Engineer: What are we binding, and with what?

Analyst: The target is a homolog of the stage 0 sporulation protein A from Desulfotruncus arcticus, possibly just one domain of it. The binder is a nanobody. Structures and outcomes alike are computed: each verdict is a predicted change in binding, and nothing has been measured. Residue numbers simply count along each chain as shown.

Target sequence: MKVYLLEAEGETLDKMLLWLSENALVKVVAVFAKPDDLLKRIARENPDLVFIRLGNDEIPGLKTGGIVMALDQNIRVVFVSDERDYALNAYEIGAYGYLLCPVTKDKFDKLVRHK

Starting nanobody: QVQLVETGGGLVQAGGSLRLSCAASGRSISSFYVAWFRQAPGTEREFVALIFRSGITNYADSVKGRFVISRDNDKNMAYLQMNSLKSEDTAIYYCGARRPGDGFNLNDPRTYHYWGQGTQVTVSS

Predicted starting complex, target first:
Amino acid sequence: MKVYLLEAEGETLDKMLLWLSENALVKVVAVFAKPDDLLKRIARENPDLVFIRLGNDEIPGLKTGGIVMALDQNIRVVFVSDERDYALNAYEIGAYGYLLCPVTKDKFDKLVRHK
Amino acid sequence: QVQLVETGGGLVQAGGSLRLSCAASGRSISSFYVAWFRQAPGTEREFVALIFRSGITNYADSVKGRFVISRDNDKNMAYLQMNSLKSEDTAIYYCGARRPGDGFNLNDPRTYHYWGQGTQVTVSS
Repeated sequence: MKVYLLEAEGETLDKMLLWLSENALVKVVAVFAKPDDLLKRIARENPDLVFIRLGNDEIPGLKTGGIVMALDQNIRVVFVSDERDYALNAYEIGAYGYLLCPVTKDKFDKLVRHK
Repeated sequence: QVQLVETGGGLVQAGGSLRLSCAASGRSISSFYVAWFRQAPGTEREFVALIFRSGITNYADSVKGRFVISRDNDKNMAYLQMNSLKSEDTAIYYCGARRPGDGFNLNDPRTYHYWGQGTQVTVSS
């Protein structure tokens, strides 16, 4: 499994990286600070799963997730946010999941496990 | 660039304790994940402990409960407190630093771009 993260530095990223490193199904992980760098990498090598952190302004992250899914419908996109209010919008654009901070290992591992 | 220097190694009897220090210069250690690796003769560098920028820690199974990694960003230092030392802990200990996006495997020394020269720890029976 290949997992890409568009994520801000901090405790949430550190936890996710630790939990991904403990998961034997995960073979490739890449972290991006900027949407353009994520999209350039996807153009060279498709991931199976993408986590996108929503900031104070959710629009850039939701837009990026929409672009990823338009590039390949098989890419699972999960949004990560401090706000629950964007979950419906995320699912309406086709998101695979939505993680409300503080993220827990149990919820995170369920989304990384296929099926 | 960041320069790393390990200190605190030495000869110690089994059951004893040592504290290793990793001094950073050139840049703040606060920008990095910091890990300790060790290497005995004829072996590959083995993961020992990792401390994230947030303070979250991870340990190799062989050292859990005996070793404690810590950091002091104000002093630009990281530390490895080694307790209940065993003869199999004898190795050169290396401090390594990396950024969050520098490769995936946090336990793989190849994903760490900055290293000290190492400090010898010898545990006698």

Engineer: How does the starting design sit?

Analyst: All three CDR loops take part. In CDR1, Tyr33 hydrogen-bonds to the target's Asp14 and lies against its Leu17. In CDR2, Phe52 covers target Asp14 and Leu18, Arg53 forms a salt bridge with Glu9, Ser54 hydrogen-bonds to Asp14, Ile56 rests on Lys15, and Asn58 touches Leu18. In CDR3, Pro100 meets target Glu9, Phe104 lies on Val26, Lys27 and Val29, and Leu106 reaches Leu17.

Engineer: The first design pairs Ile56 to Leu, the residue on target Lys15, with Phe104 to Val, the one on Val26, Lys27 and Val29. Can you tell me whether it improves or worsens binding to the target?

Analyst: Improves it, by a large predicted margin, so both mutations carry into the current lead. Leu56 now touches target Asp14 as well as Lys15, Val104 adds Val28 to its old contacts, and Leu106 gains Leu18. A smaller aliphatic residue at 104 may suit this valine-rich patch better than a ring, though the two mutations aren't separated.

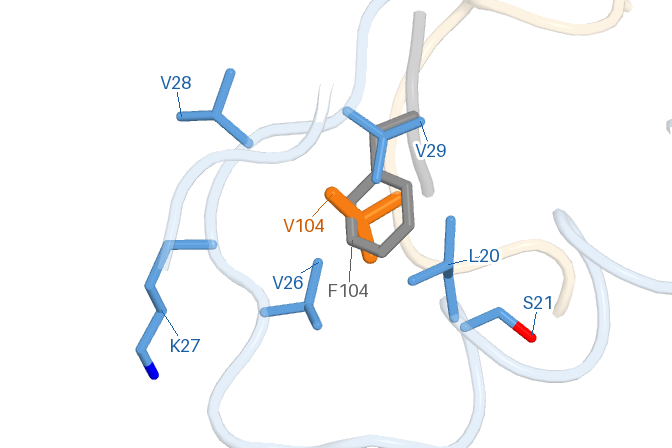
Phe104 to Val in close-up, old side chain gray and new one orange, with target residues including Val26, Lys27 and Val29 in blue. Throughout, dashed lines are the polar contacts of just the one model drawn; some don't hold up in repeat predictions, and the text doesn't count them.

Engineer: Next, Tyr33 to Thr with Gly101 to Leu. Tyr33 has its hydrogen bond to target Asp14 and its contact with Leu17; Gly101, in CDR3, only grazes Val29 and Val31. Up, down, or flat: binding after the pair?

Analyst: Down, and far down, in the prediction; the current lead stays. Thr33 keeps no lasting contact with the target, Leu101 merely grazes Val31, and Leu106 lets go of Leu18. Threonine probably lacks the size and the aromatic ring to replace tyrosine.

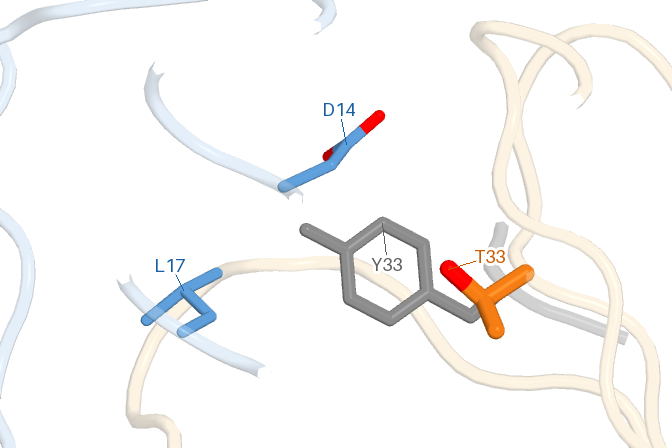
Tyr33 to Thr in close-up, with target residues Asp14 and Leu17.

Engineer: Now two CDR3 neighbors that touch nothing lasting on the target: Asp102 to Glu and Gly103 to Asn. Is binding to the target enhanced by this variant?

Analyst: No, it is predicted to be strongly diminished, and the lead is unchanged. Yet Glu102 forms salt bridges with the target's Arg41 and Arg44, and the backbone of Asn103 hydrogen-bonds with that of Val29. Elsewhere, Tyr33 loses its packing on Asp14, and Val104 gains Leu17 but loses Val26 and Val28. Those losses may contribute, but the contacts don't fully explain so large a drop.

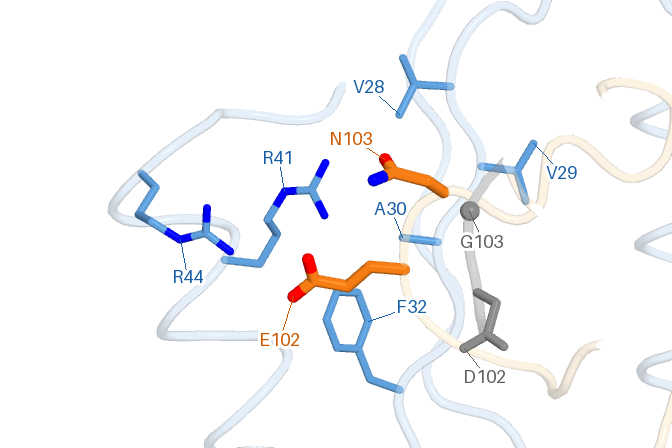
Asp102 to Glu and Gly103 to Asn, the old binder laid onto the new pose, with target residues including Val29, Arg41 and Arg44.

Engineer: Asn58, in CDR2, rests on target Leu18, and Asp102 still touches nothing. Claim: the Asn58 to Tyr, Asp102 to Glu variant and the current lead bind the target about equally. True or false?

Analyst: False; the variant is predicted to bind far worse, so the lead stands. Tyr58 still rests on target Leu18, Glu102 finds no partner this time, and Leu106 even gains Leu17. Nothing in these contacts accounts for the fall.

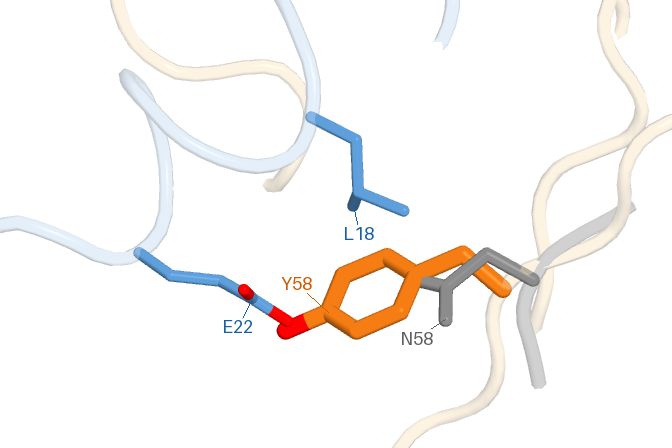
Asn58 to Tyr in close-up, with target residues Leu18 and Glu22.

Engineer: Could you give me your verdict on Tyr33 to Lys with Phe52 to Thr? Tyr33 holds target Asp14 and Leu17, and Phe52 covers Asp14 and Leu18. A help, a hindrance, or neither?

Analyst: A hindrance, and a large one by prediction; the lead is kept. The model can't place this variant reliably, so there are no new contacts to read. Losing two aromatic side chains at once is the likely problem.

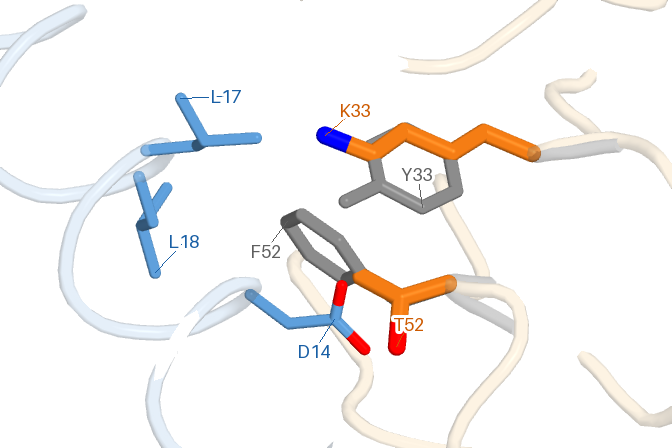
Tyr33 to Lys and Phe52 to Thr, the variant laid onto the earlier design's pose, with target residues Asp14, Leu17 and Leu18.

Engineer: Here are three CDR3 mutations at positions without lasting target contacts: Asp102 to Glu, Asn107 to Phe and Arg110 to Asp. Do they improve or worsen binding?

Analyst: They worsen it, in the prediction, and the lead remains. Phe107 does land on the target's Leu18, Ser21 and Glu22, and Leu106 gains Leu17 and a backbone hydrogen bond to Ser21. Glu102 and Asp110 touch nothing. Meanwhile Phe52 loses Leu18 and Ser54 loses its backbone hydrogen bond to Asp14, so CDR2 may be paying for the CDR3 gains.

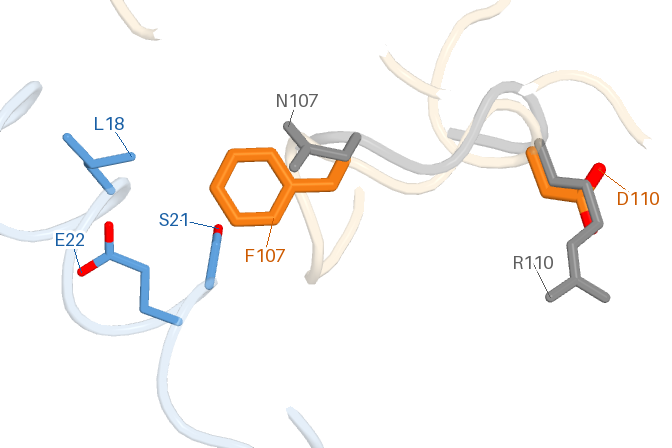
Asn107 to Phe and Arg110 to Asp in close-up, with target residues Leu18, Ser21 and Glu22.

Engineer: Asn58 to Tyr again, this time with Asp108 to Asn. Asn58 sits on target Leu18; Asp108, in CDR3, has no contact. Up, down, or flat?

Analyst: Down, by prediction, and the lead holds. Tyr58 keeps Leu18, and Asn108 touches nothing. The contacts look much as before, so they offer no reason.

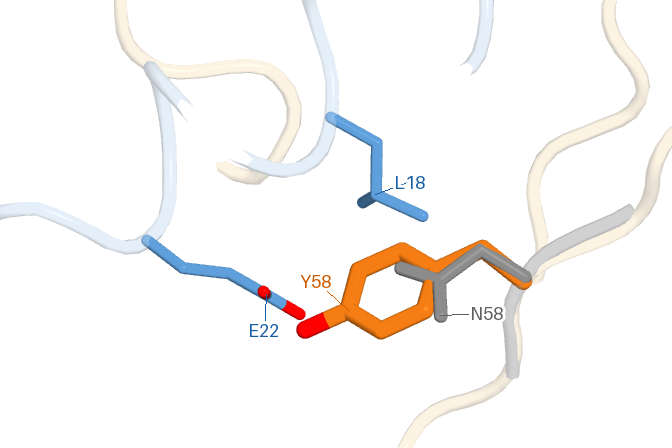
Asn58 to Tyr in close-up, with target residues Leu18 and Glu22.

Engineer: The next design combines Leu56 to Arg, Val104 to Thr and Leu106 to Gly. Leu56 touches target Asp14 and Lys15, Val104 covers Val26 through Val29, and Leu106 meets Leu18 and Ser21. Is binding enhanced?

Analyst: No, it is predicted to be greatly diminished; the lead stays put. No trustworthy placement comes out of the model. Three hydrophobic side chains have given way to a charged one, a polar one and none at all, which probably strips the interface of its greasy contacts.

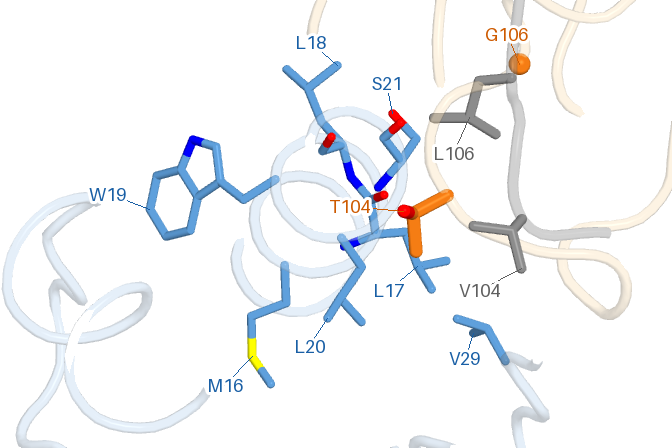
Val104 to Thr and Leu106 to Gly, the variant laid onto the earlier design's pose, with target residues including Leu17, Leu18 and Val29.

Engineer: In CDR3, Arg99 and Asn107 are free of the target and Pro100 just brushes Leu17. Claim: the Arg99 to Gly, Pro100 to Leu, Asn107 to Phe variant and the current lead bind about equally. True or false?

Analyst: False; the variant is predicted to bind worse, and the lead is retained. Leu100 rests on target Glu9, Phe107 covers Leu18, Ser21 and Glu22, and Asp102 forms a salt bridge with Arg41. Against that, Tyr33 loses its packing on Asp14, Val104 loses Val28, and Leu106 swaps Leu18 for Leu17. This mixed balance doesn't settle the cause.

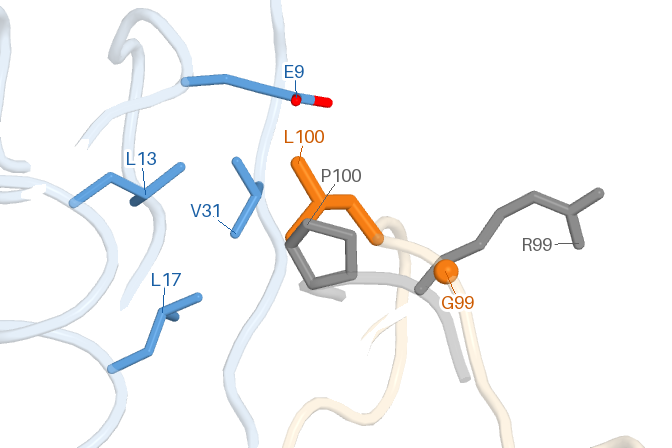
Pro100 to Leu and Arg99 to Gly in close-up, with target residues Glu9, Leu13, Leu17 and Val31.

Engineer: What is your verdict on Asn58 to Asp with Gly101 to Gln? Asn58 rests on target Leu18, and Gly101 skims Val29 and Val31.

Analyst: A hindrance, with a large predicted loss; the lead is untouched. Asp58 still meets Leu18 but now sits near the target's Glu22, where like charges should repel. Gln101 touches nothing lasting, and Val104 loses Val26 and Val28.

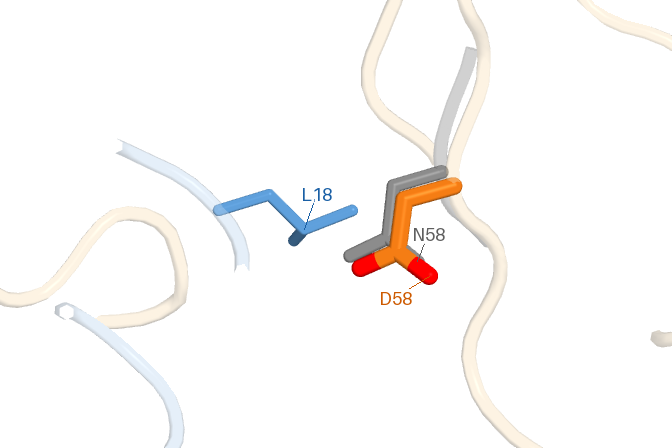
Asn58 to Asp in close-up, with target residue Leu18.

Engineer: Two CDR2 mutations now: Phe52 to Lys, from a ring on target Asp14 and Leu18, and Leu56 to Glu, from a side chain on Asp14 and Lys15. Improved or worsened?

Analyst: Worsened, and by a wide margin in the prediction, so the lead carries on. The variant has no dependable pose. Replacing two hydrophobic contacts with charged groups is the likely fault.

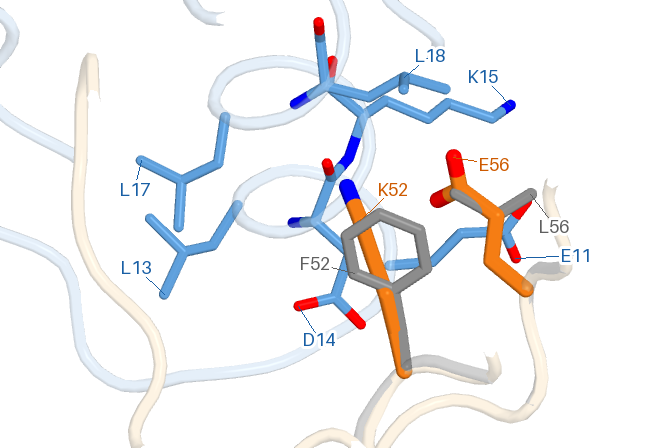
Leu56 to Glu and Phe52 to Lys, the variant laid onto the earlier design's pose, with target residues including Asp14, Lys15 and Leu18.

Engineer: Take Phe52 to Leu, Gly101 to Tyr and Val104 to Gly together. Phe52 covers target Asp14 and Leu18, Gly101 grazes Val29 and Val31, and Val104 spans Val26 to Val29. Up, down, or flat?

Analyst: Far down, the prediction says; the lead survives. Tyr101 hydrogen-bonds to the backbone of the target's Glu7 and Glu9 and spreads over Leu13, Val31 and Phe32. But Leu52 keeps only Asp14, Gly104 offers just a backbone hydrogen bond with Val29, and the whole pose shifts. The new tyrosine contacts apparently don't repay the lost hydrophobic ones.

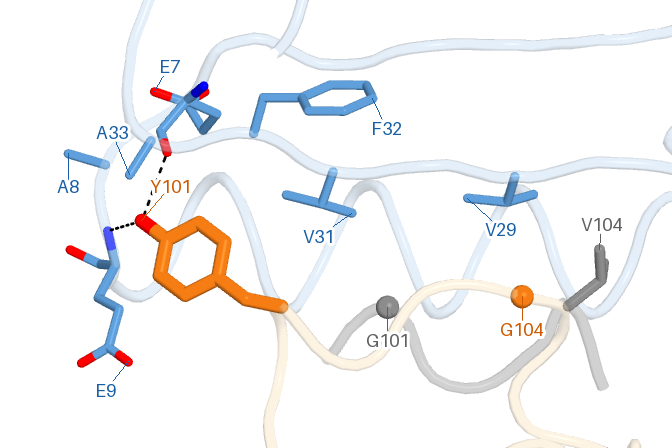
Gly101 to Tyr and Val104 to Gly in close-up, with target residues including Glu7, Glu9 and Val31.

Engineer: Arg98 to Leu and Asp102 to Glu, both at CDR3 positions without target contact. Is binding enhanced?

Analyst: No, it is markedly diminished by prediction, and the lead persists. Neither new residue touches the target; the one listed change is that Leu106 loses Leu18. That alone hardly explains a drop this large.

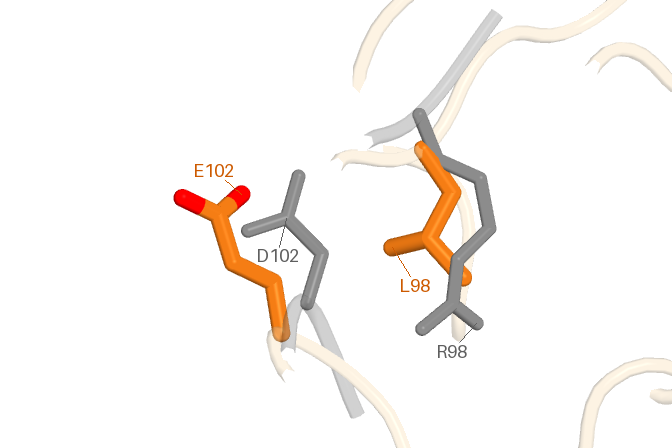
Arg98 to Leu and Asp102 to Glu in close-up, with no target residue close enough to be drawn.

Engineer: Phe52 covers target Asp14 and Leu18, while Ser54 touches Glu11 and hydrogen-bonds to Asp14. Claim: the Phe52 to Ile, Ser54 to Arg variant and the current lead bind about equally. True or false?

Analyst: False; the variant is predicted to bind far worse, leaving the lead as it was. Again the model gives no reliable placement. Losing the ring and the small hydroxyl side chain together may be what hurts.

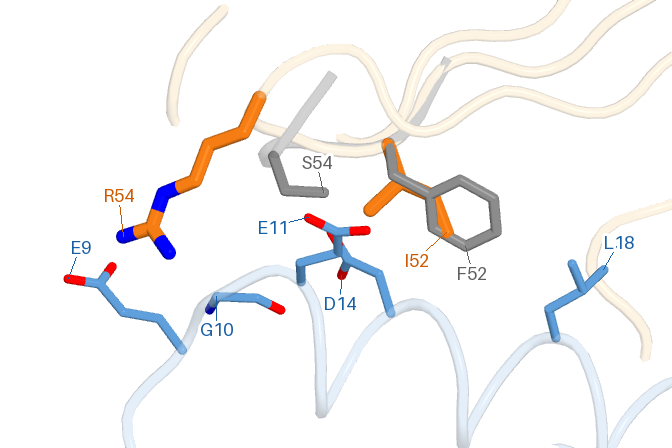
Ser54 to Arg and Phe52 to Ile, the variant laid onto the earlier design's pose, with target residues including Glu11, Asp14 and Leu18.

Engineer: Your verdict on Arg99 to Leu, Gly103 to Asn and Asn107 to Phe? None of the three old residues has a lasting target contact.

Analyst: A help, by prediction, and all three join the current lead. Phe107 covers the target's Leu18, Ser21 and Glu22; the backbones of Asn103 and Gly101 hydrogen-bond with those of Val29 and Val31; and Asp102 forms a salt bridge with Arg41. Leu99 stays clear of the target. The added hydrophobic surface plausibly helps, but Phe107 made the same contacts in weaker-scoring company, so the combination matters.

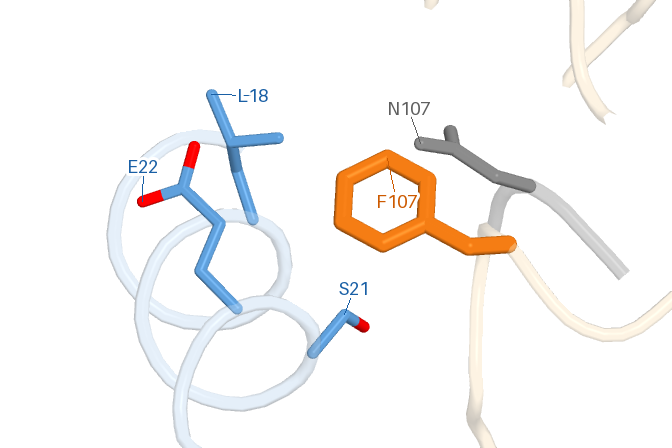
Asn107 to Phe in close-up, with target residues Leu18, Ser21 and Glu22.

Engineer: On that lead, Thr57 to Ile in CDR2, where threonine touches nothing, plus Asp102 to Glu, where aspartate pairs with target Arg41. Better or worse?

Analyst: Neither; it looks neutral in the prediction, so the lead isn't replaced. Ile57 has no contact, and Glu102 keeps the salt bridge with Arg41, as its matching charge would suggest.

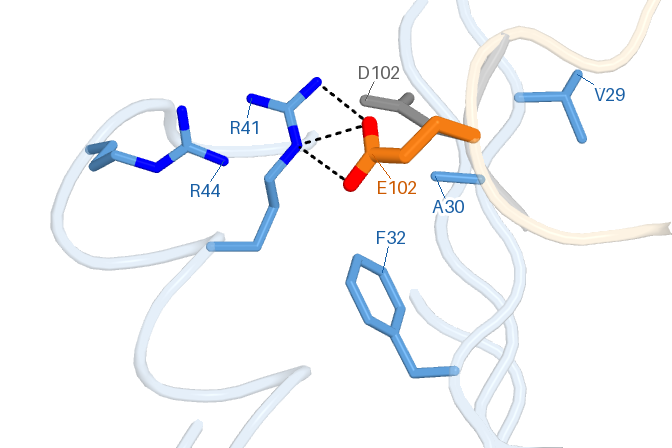
Asp102 to Glu in close-up, with target residues including Val29, Arg41 and Arg44.

Engineer: Asp102 to Glu once more, now with Arg98 to Met. Asp102 pairs with target Arg41; Arg98 has no contact. Up, down, or flat?

Analyst: Up, in the prediction, and both mutations enter the lead. Glu102 now forms its salt bridge with Arg44 and a backbone hydrogen bond to Arg41. Leu56 gains Glu11 and Pro100 gains Leu17, while Asn103 loses its hydrogen bond with Val29. Met98 stays off the target. The acid still suits this arginine pair, but the gain can't be assigned to either mutation.

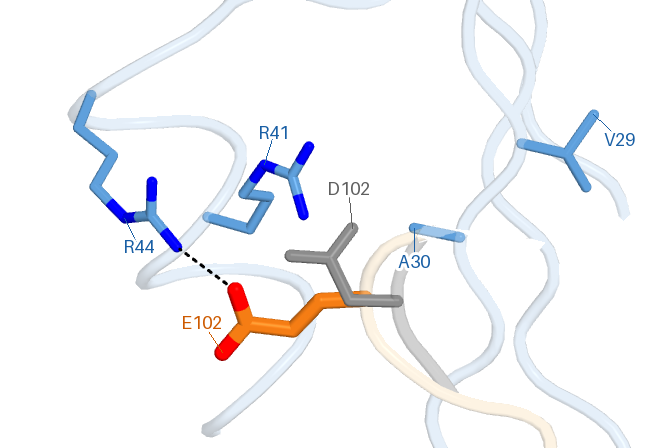
Asp102 to Glu in close-up, with target residues Val29, Ala30, Arg41 and Arg44.

Engineer: Tyr33 to Ser and Arg53 to Asp. The tyrosine holds target Asp14 and Leu17; the arginine has its salt bridge with Glu9. Is binding enhanced?

Analyst: No, diminished, the prediction says, and the lead stays. Neither Ser33 nor Asp53 keeps a lasting contact. Serine lacks the ring, and aspartate carries the same charge as Glu9, so both anchors are probably lost.

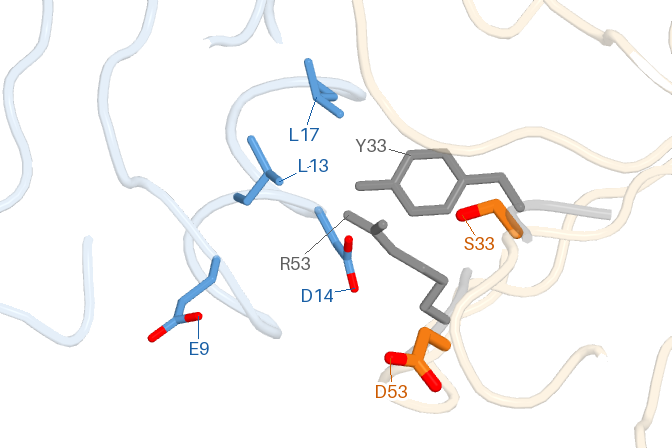
Tyr33 to Ser and Arg53 to Asp in close-up, with target residues Glu9, Leu13, Asp14 and Leu17.

Engineer: Phe52 rests on target Asp14, Pro100 on Leu17 and Val31, and Val104 on Leu17 and Val29. Claim: the Phe52 to Leu, Pro100 to Gly, Val104 to Phe variant and the current lead bind about equally. True or false?

Analyst: False; the variant is predicted to bind far worse, and the lead is kept. Leu52 still touches Asp14 and Phe104 adds Val31, but Gly100 touches nothing and Tyr33 loses its packing on Asp14. The missing proline contacts may matter more than the larger ring at 104.

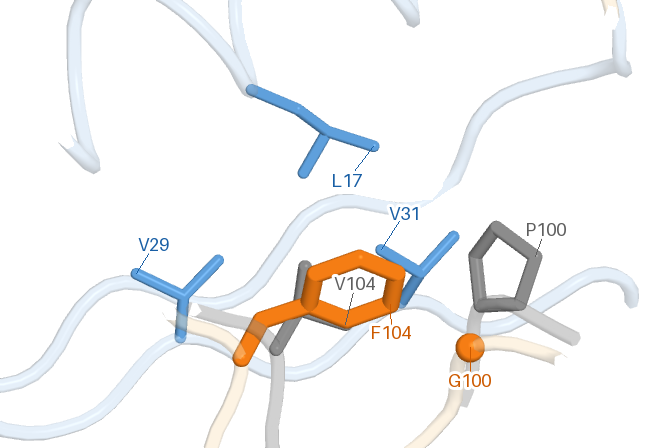
Val104 to Phe and Pro100 to Gly in close-up, with target residues Leu17, Val29 and Val31.

Engineer: So which design is best overall?

Analyst: The one that took in Arg98 to Met and Asp102 to Glu. It also carries Leu56, Leu99, Asn103, Val104 and Phe107, and is predicted to bind far better than the start.

Best design: QVQLVETGGGLVQAGGSLRLSCAASGRSISSFYVAWFRQAPGTEREFVALIFRSGLTNYADSVKGRFVISRDNDKNMAYLQMNSLKSEDTAIYYCGAMLPGENVNLFDPRTYHYWGQGTQVTVSS

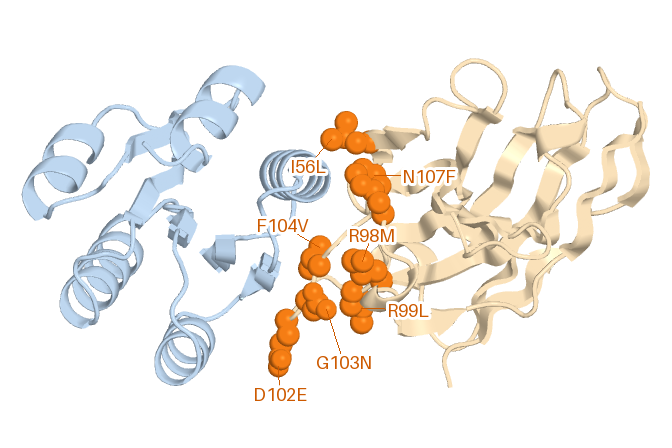
The whole final complex, target pale blue and binder pale orange, with the side chains that differ from the start as orange spheres.

Engineer: What does this target want from a binder?

Analyst: The predictions favor an aromatic pair on the helix around target Asp14: Tyr33, which also hydrogen-bonds there, and Phe52. Every replacement tried at either position lost, though always alongside other mutations. Beside them, they favor Arg53 opposite Glu9, a small hydroxyl residue at 54, leucine at 56, and Asn58 on Leu18, with no acid there near Glu22.

In CDR3, they favor compact hydrophobic residues: Pro100, Val104 against Leu17 and Val29, and Leu106 along Leu17, Leu18 and Ser21. Gly101 is best left alone, since its backbone bonds with Val31 and all three larger residues tried there lost. Phe107 and an acid at 102, facing Arg41 and Arg44, depend on context: both appeared in losing designs before they appeared in winning ones.

What to avoid is polar, charged or missing side chains where the hydrophobic contacts sit, and negative charge facing Glu9 or Glu22. And a new contact is no guarantee: several designs gained some and were still predicted to bind worse.